# Mutating a minibinder against a Tsi6 domain-containing protein

The target is a Tsi6 domain-containing protein from Gammaproteobacteria.

Target sequence: MSQEALKLAVCERALLLLQAQPNAFIVPIYTSVEAQLHWLIDYFSGKETDMKRLHTLTFGHYAVRELSPRYGELYAGLNAAFYVAEKTREGVKVDVSLLEDFLATRV

Starting binder: MNKFAILNYKSQFRDTIKRMKERKGGSERFKELAREFKRKLKELKRADEEDAEELEEELIELLDLLEEEVEAA

This is the structural model for those sequences.
Amino acid sequence: MSQEALKLAVCERALLLLQAQPNAFIVPIYTSVEAQLHWLIDYFSGKETDMKRLHTLTFGHYAVRELSPRYGELYAGLNAAFYVAEKTREGVKVDVSLLEDFLATRV
Amino acid sequence: MNKFAILNYKSQFRDTIKRMKERKGGSERFKELAREFKRKLKELKRADEEDAEELEEELIELLDLLEEEVEAA
């Protein structure tokens, strides 16, 4: 699987984990994190080409910190998505086996 | 243990240090929190799976406190 396909799959899983949260969880942080994940999916799928947003993603700092005590699986998914965003922003390749291990753990 | 989380804690910590330097800040509280963060990160790298979750929660709290100091600077 290519670097870009792995990054897309990771972001898609993170979004699914976020969307699986109960409706009572809908707060401004959730909306912001969801929008950022949708943007990453658009970026890695080629729908979005302007990389400026990679430099303004906040979900690795705030949303993950706010959510982590309650949402271990969601926390893991958000960290994986932030990792691929960070590496892409830096122009550095992701660790393919690390992403493949993450994607394999759920089935 | 979540390997992505460890990488991201290190990245976020480094970013926080950089941003504090850009603000020419660095309270004693910030320095103490930074030392504690480094200490806890070493503990996490050696921790069993059972102990890792609690250490991760402590690291996240430390990152939150470090961020608050940067924003206050």

All structures and binding changes here are computational predictions, unconfirmed by measurement.

## Trial 1: N2→D and L7→H

The binder's N2 sits in its opening loop and L7 in helix 1. Their contacts are unknown, because the starting design cannot be placed reliably on the target.

Predicted engagement improves, and this variant becomes the current lead. D2 rests against target Y75 and hydrogen-bonds to target N79, while H7 lies against target Y83. Either mutation may help settle the binder in place.

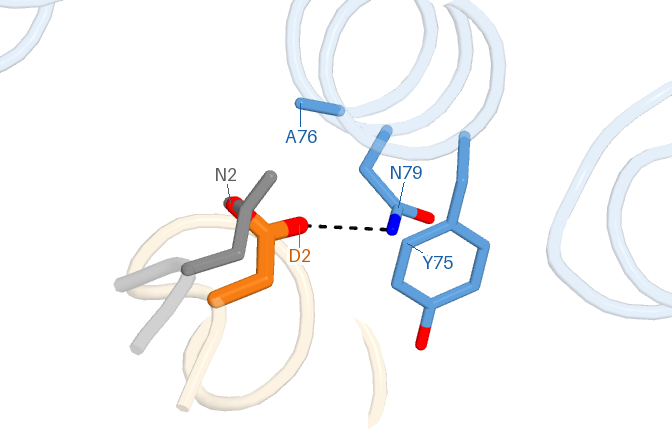
N2→D beside target Y75, A76 and N79, with the old side chain gray, the new one orange and target residues blue. Here and below, any dashes link polar atoms that lie close in one sampled model; the text goes by what most predictions agree on, which may be fewer bonds.

## Trial 2: F4→H and E57→Y

F4, in helix 1, nestles among target N79, A80, Y83, L98, L99 and F102. E57, in helix 3, has no lasting contact.

Modelled binding strength shrinks sharply, so both mutations are dropped. The binder no longer has a reliable placement. Histidine is probably too polar for this largely hydrophobic pocket, though Y57 may share the blame.

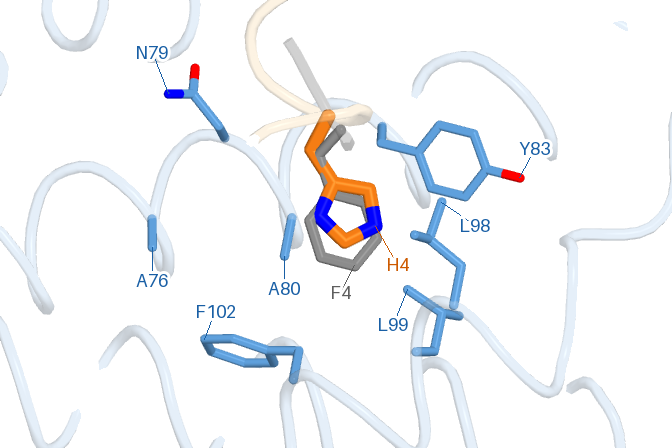
F4→H among target N79, A80, Y83, L98, L99 and F102.

## Trial 3: S11→H and E53→L

S11, in helix 1, hydrogen-bonds to target E90, while E53, in helix 3, has no regular partner.

This variant's predicted binding is on par with that of the current lead, which stays. The binder shifts: H11 meets target F82 and hydrogen-bonds to target E86, and L53 touches target P69. These gains may simply offset losses such as D2's bond to target N79.

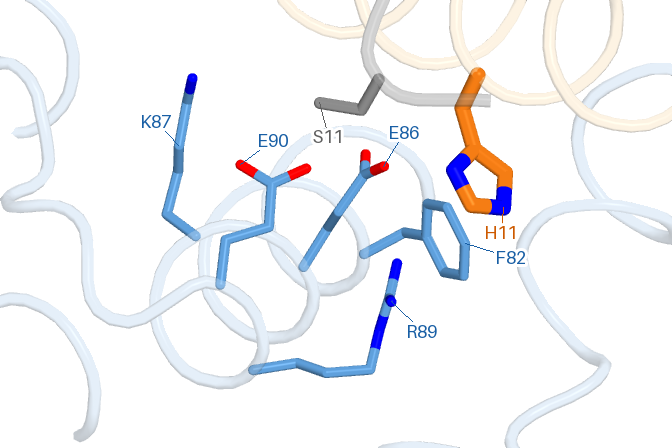
S11→H near target F82, E86 and E90.

## Trial 4: E56→S and I60→V

In helix 3, E56 hydrogen-bonds to target Y75, and I60 leans on target H61 and R65.

The pair improves computed engagement and is carried forward. S56 meets target P69, and V60 stays against target R65. The binder moves, bringing A5 onto target Y75 and N8 to target V64 and the backbone of G60. Smaller side chains on helix 3 may let helix 1 seat better.

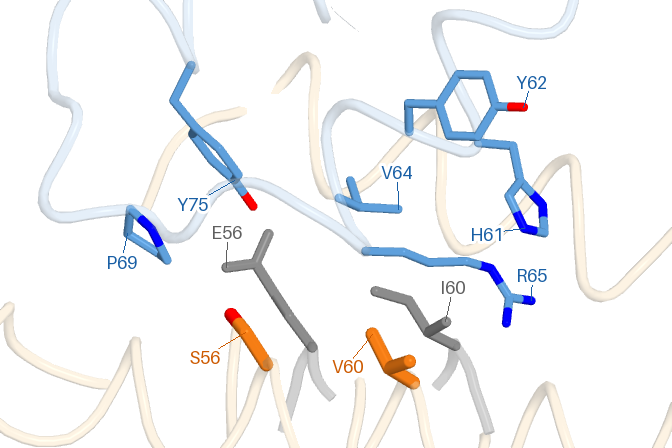
E56→S and I60→V with target H61, R65, P69 and Y75.

## Trial 5: M1→P and Y9→F

M1, at the binder's tip, grazes target Y75. Y9, in helix 1, sits against target V64.

Predicted binding strength grows greatly, and both mutations join the current lead. P1 makes no stable contact, while F9 stays on target V64. Elsewhere, E57 gains a salt bridge to target R70, and L63 reaches target R65. Removing the tyrosine hydroxyl plausibly suits a nonpolar neighbour, but its effect cannot be separated from the proline's.

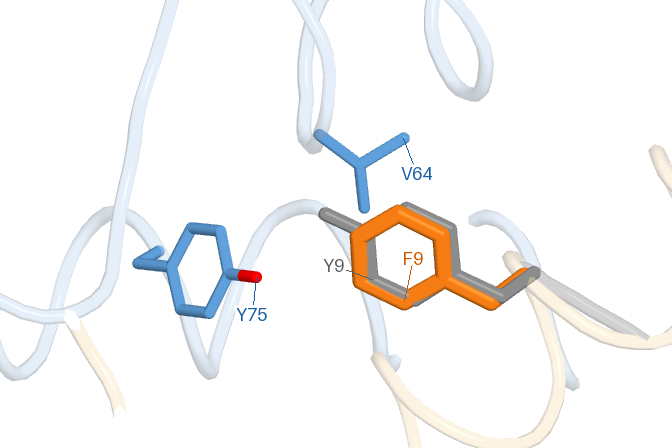
Y9→F beside target V64 and Y75.

## Trial 6: L63→Y and E67→M

Both helix 3 residues hold target R65, L63 through packing and E67 through a salt bridge.

This variant is expected to bind far more weakly than the current lead and is set aside. Y63 turns to target H61, M67 finds no partner, and Q12 loses its hydrogen bond to target R65. Releasing that arginine from several sides is the likely cost.

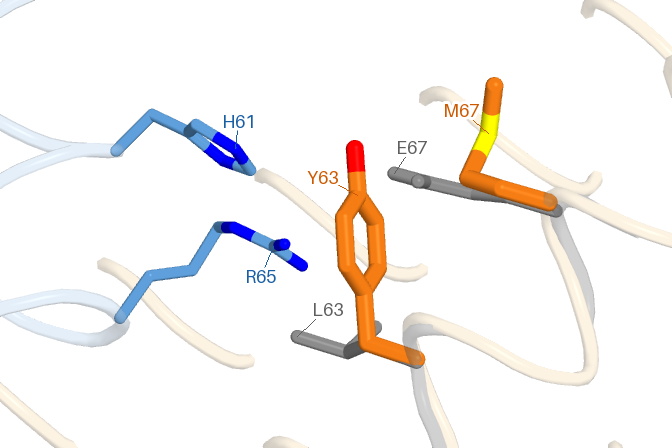
L63→Y and E67→M with target H61 and R65.

## Trial 7: F4→Y, H7→Q and N8→F

F4 fills the hydrophobic pocket, and H7 touches target Y83 and hydrogen-bonds to target E86. N8 lies against target V64 and F82, hydrogen-bonding to the target's N79 and G60 backbone.

Modelled engagement is greatly reduced, and none of the three is kept. Y4 stays in the pocket and bonds to the backbone of target L98, but Q7 and F8 lack their predecessors' hydrogen bonds. Those losses may outweigh the gain.

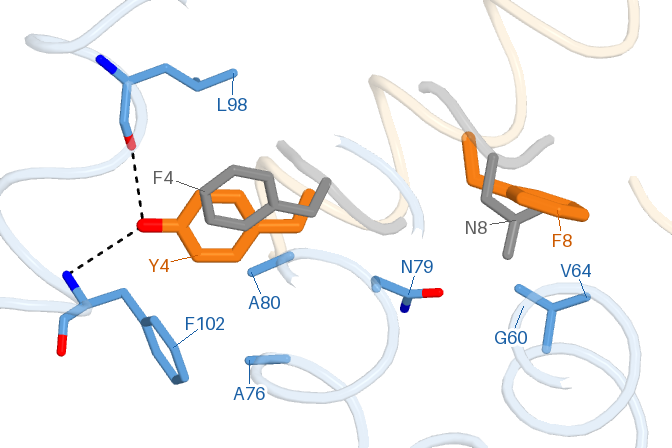
F4→Y and N8→F amid target G60, V64, N79, L98 and F102.

## Trial 8: F9→I and A52→L

F9 rests on target V64, and A52, in helix 3, only brushes target P69.

Computed binding strength falls steeply, leaving the current lead in place. The new side chains keep the same partners, but E53 and E57 each lose a polar link to target R70. Replacing a flat ring with a branched side chain may disturb how the helices sit, though the direct contacts do not explain the drop.

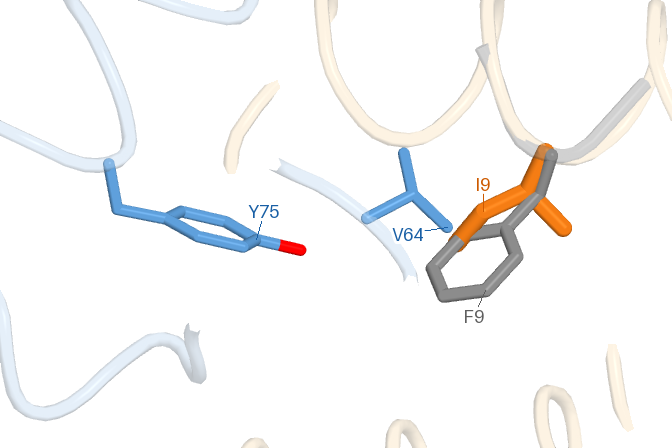
F9→I next to target V64 and Y75.

## Trial 9: F4→L and N8→I

F4 reaches as far as target F102, while N8 bridges target G60 and N79 with hydrogen bonds.

Predicted binding is much weaker than the current lead's, so the pair is discarded. L4 occupies the pocket but misses target F102, and I8 packs without either bond. Hydrophobicity alone seems insufficient at one or both positions.

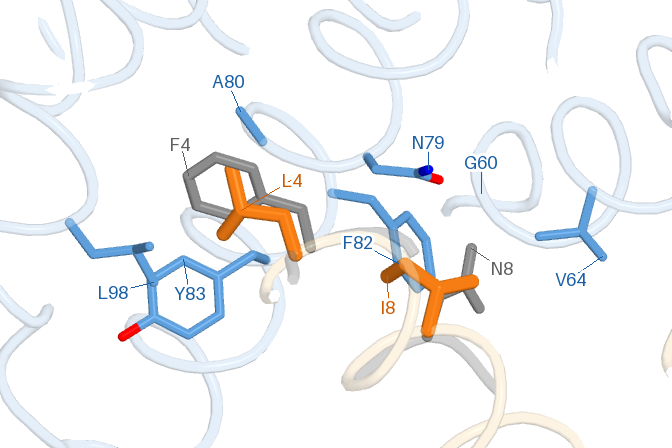
F4→L and N8→I with target G60, V64, N79, F82, Y83 and L98.

## Trial 10: A52→S and L63→A

A52 skims target P69, and L63 lies along target R65.

The mutations sharply reduce expected engagement and are not retained. S52 has no consistent contact, A63 hardly reaches target R65, and N8 and E53 lose their bonds to the target backbone. Alanine is probably too short to support the arginine's long side chain.

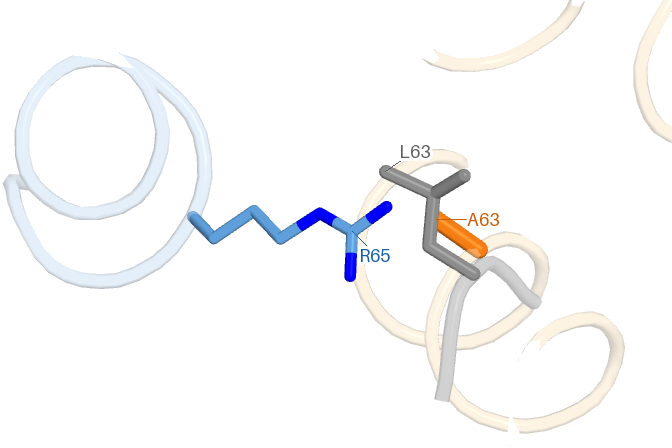
L63→A beside target R65.

## Trial 11: F4→Q and A52→E

F4 sits in its pocket, with target L98, L99 and F102 among its neighbours. A52 lightly touches target P69.

Modelled binding strength drops heavily, and the current lead stands. E52 makes fuller contact with target P69, but Q4 misses target L99 and F102, and E53 loses hydrogen bonds to target S68 and R70. A polar amide is likely a poor substitute for the phenyl ring.

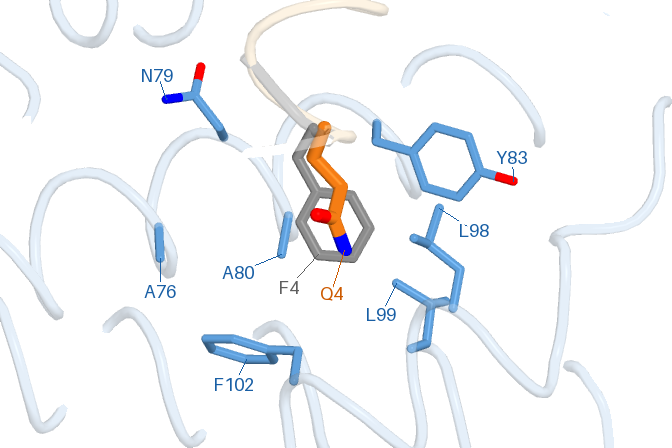
F4→Q among target N79, A80, Y83, L98, L99 and F102.

## Trial 12: L63→V and E67→A

L63 offers target R65 a nonpolar surface, and E67 offers it an opposite charge.

This variant is predicted to bind far less well than the current lead and is dropped. Neither shorter side chain holds onto the target, and links from E53 and E57 to the target's S68 and R70 region also break. The result again suggests that target R65 needs close partners.

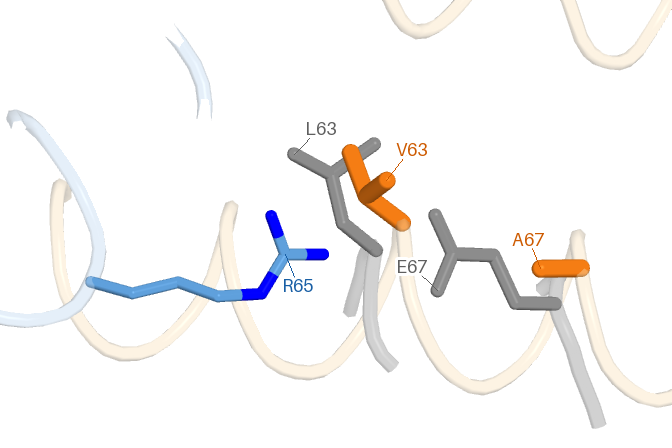
L63→V and E67→A near target R65.

## Trial 13: Q12→K and L63→Y

Q12, in helix 1, hydrogen-bonds to target R65, the same residue that L63 touches.

Computed engagement is much reduced, so neither mutation stays. Both new side chains contact target H61 instead, with K12 also on target F82, and N8 loses its hold on target G60 and V64. Lysine's positive charge may be unwelcome near arginine, although Y63 could also account for the loss.

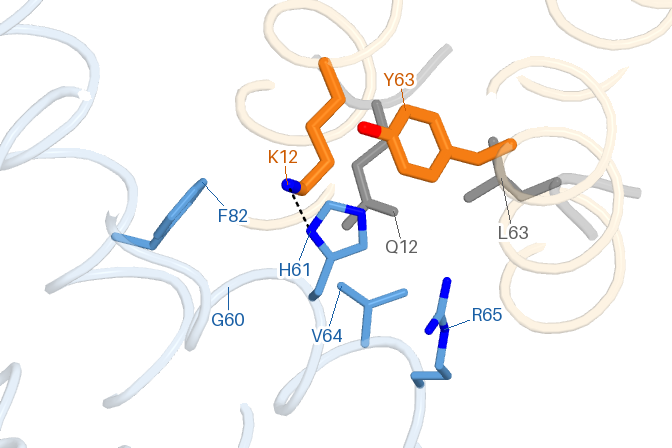
Q12→K and L63→Y with target H61, R65 and F82.

## Trial 14: A5→T, S11→G and E53→T

In helix 1, A5 touches target Y75 and S11 hydrogen-bonds to target E86. E53 bonds to target S68 and grips both the backbone and the charge of target R70.

Predicted binding strength shrinks greatly, and all three are discarded. T5 adds a hydrogen bond to target N79, but G11 and T53 scarcely meet the target, and E57's salt bridge disappears. Losing the acidic contacts with target R70 is a plausible cause, and glycine may also loosen helix 1.

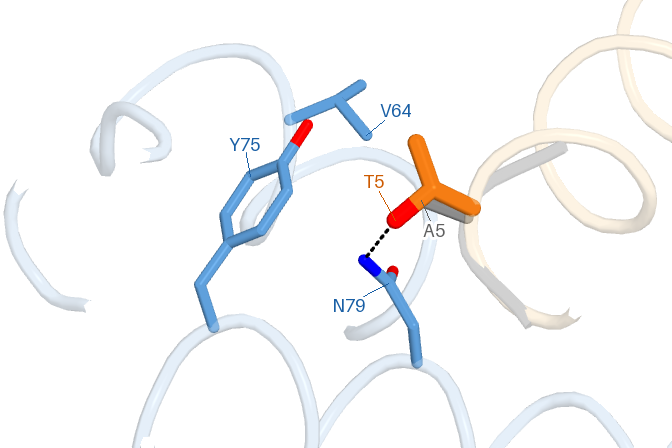
A5→T beside target V64, Y75 and N79.

## Trial 15: H7→A and N8→F

H7 hydrogen-bonds to target E86, and N8 to target G60 and N79.

Modelled binding is far weaker than that of the current lead, which remains. A7 still touches target Y83, and F8 spreads over target G60, H61, V64 and F82, but neither forms those bonds. As in trial 7, added packing apparently cannot replace well-placed polar groups.

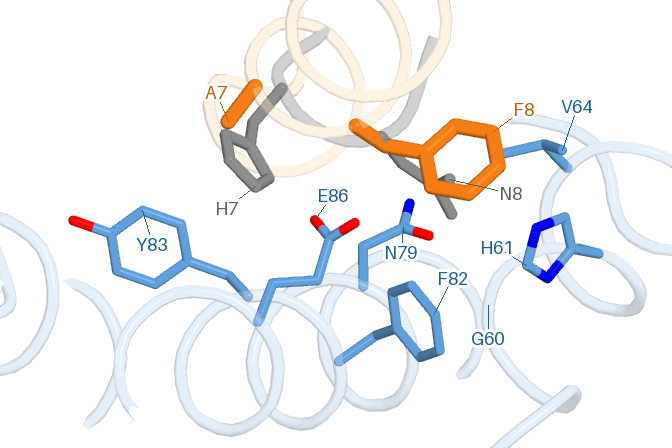
N8→F and H7→A with target G60, V64, N79, F82, Y83 and E86.

## Trial 16: S11→V, K24→G and E67→D

S11 hydrogen-bonds to target E86, K24 sits in a loop without a target partner, and E67 pairs with target R65.

Predicted engagement improves, and all three enter the current lead. V11 lies against target F82 and E86, and H7 adds packing on the latter. D67 preserves the salt bridge, while G24 stays out of the interface. Valine's nonpolar contact may be the gain, but the shorter acid or the loop glycine could contribute.

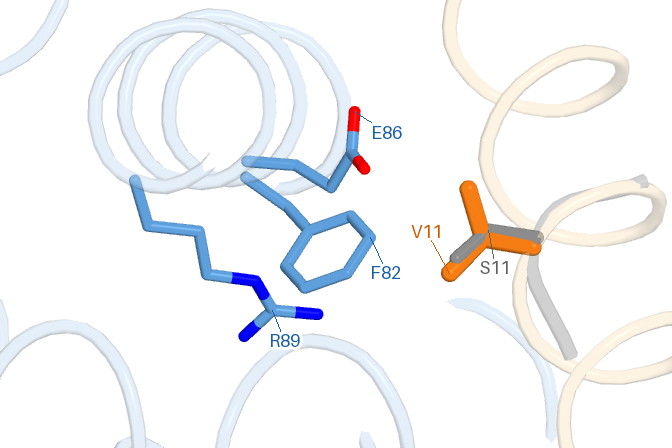
S11→V near target F82, E86 and R89.

## Trial 17: N8→I and S56→F

N8 links target G60 and N79, and S56 sits against target P69.

Expected binding strength falls sharply, and the pair is rejected. No dependable placement emerges, so contacts cannot explain the result. Isoleucine cannot make N8's hydrogen bonds, and phenylalanine may crowd the space around target P69.

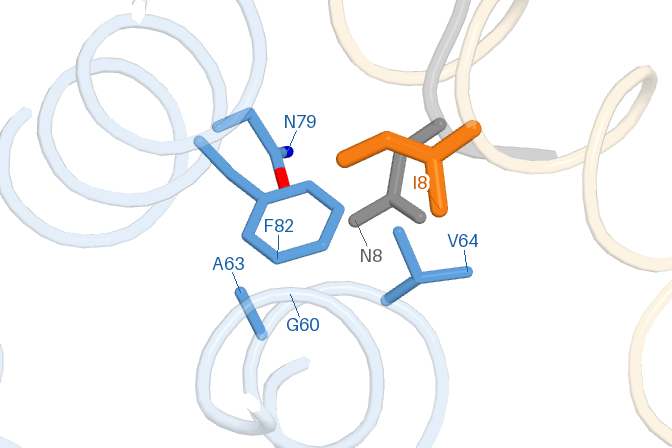
N8→I among target G60, A63, V64, N79 and F82.

## The resulting design

The best design comes from trial 16 and is predicted to bind far better than the start. It carries M1→P, N2→D, L7→H, Y9→F, S11→V, K24→G, E56→S, I60→V and E67→D.

Final binder: PDKFAIHNFKVQFRDTIKRMKERGGGSERFKELAREFKRKLKELKRADEEDAEELSEELVELLDLLDEEVEAA

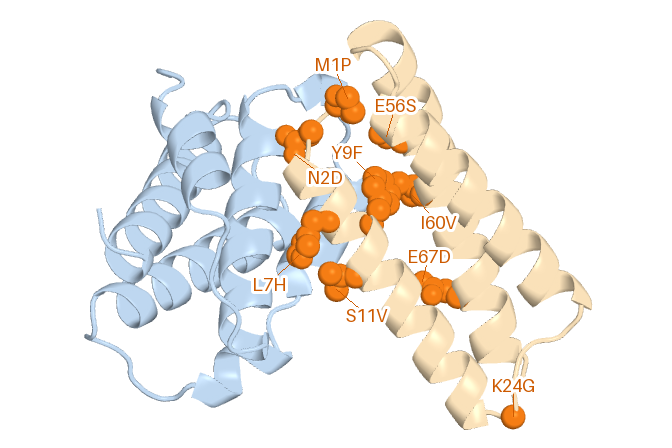
The whole final complex, with the target pale blue, the binder pale orange and side chains that differ from the start as orange spheres.

## What this target wants from a binder

Mutations always came in groups, so preferences at single positions are inferences.

On binder helix 1, the predictions favor phenylalanine at position 4, filling the pocket lined by target Y83, L98, L99 and F102. They favor hydrogen-bonding side chains nearby: H7 for target E86, and a compact N8 for target G60 and N79. Nonpolar F9 and V11 cover target V64 and F82.

On helix 3, they favor acids facing the target's arginines: E53 and E57 for target R70, and D64 and an acid at 67 for target R65, supported by L63 and by Q12 from helix 1. Small side chains suit positions 56 and 60.

The predictions argue against smaller or more polar residues at binder position 4, hydrophobic ones at 8, isoleucine at 9, bulk at 56, a shorter or aromatic residue at 63, and removing the partners of either target arginine.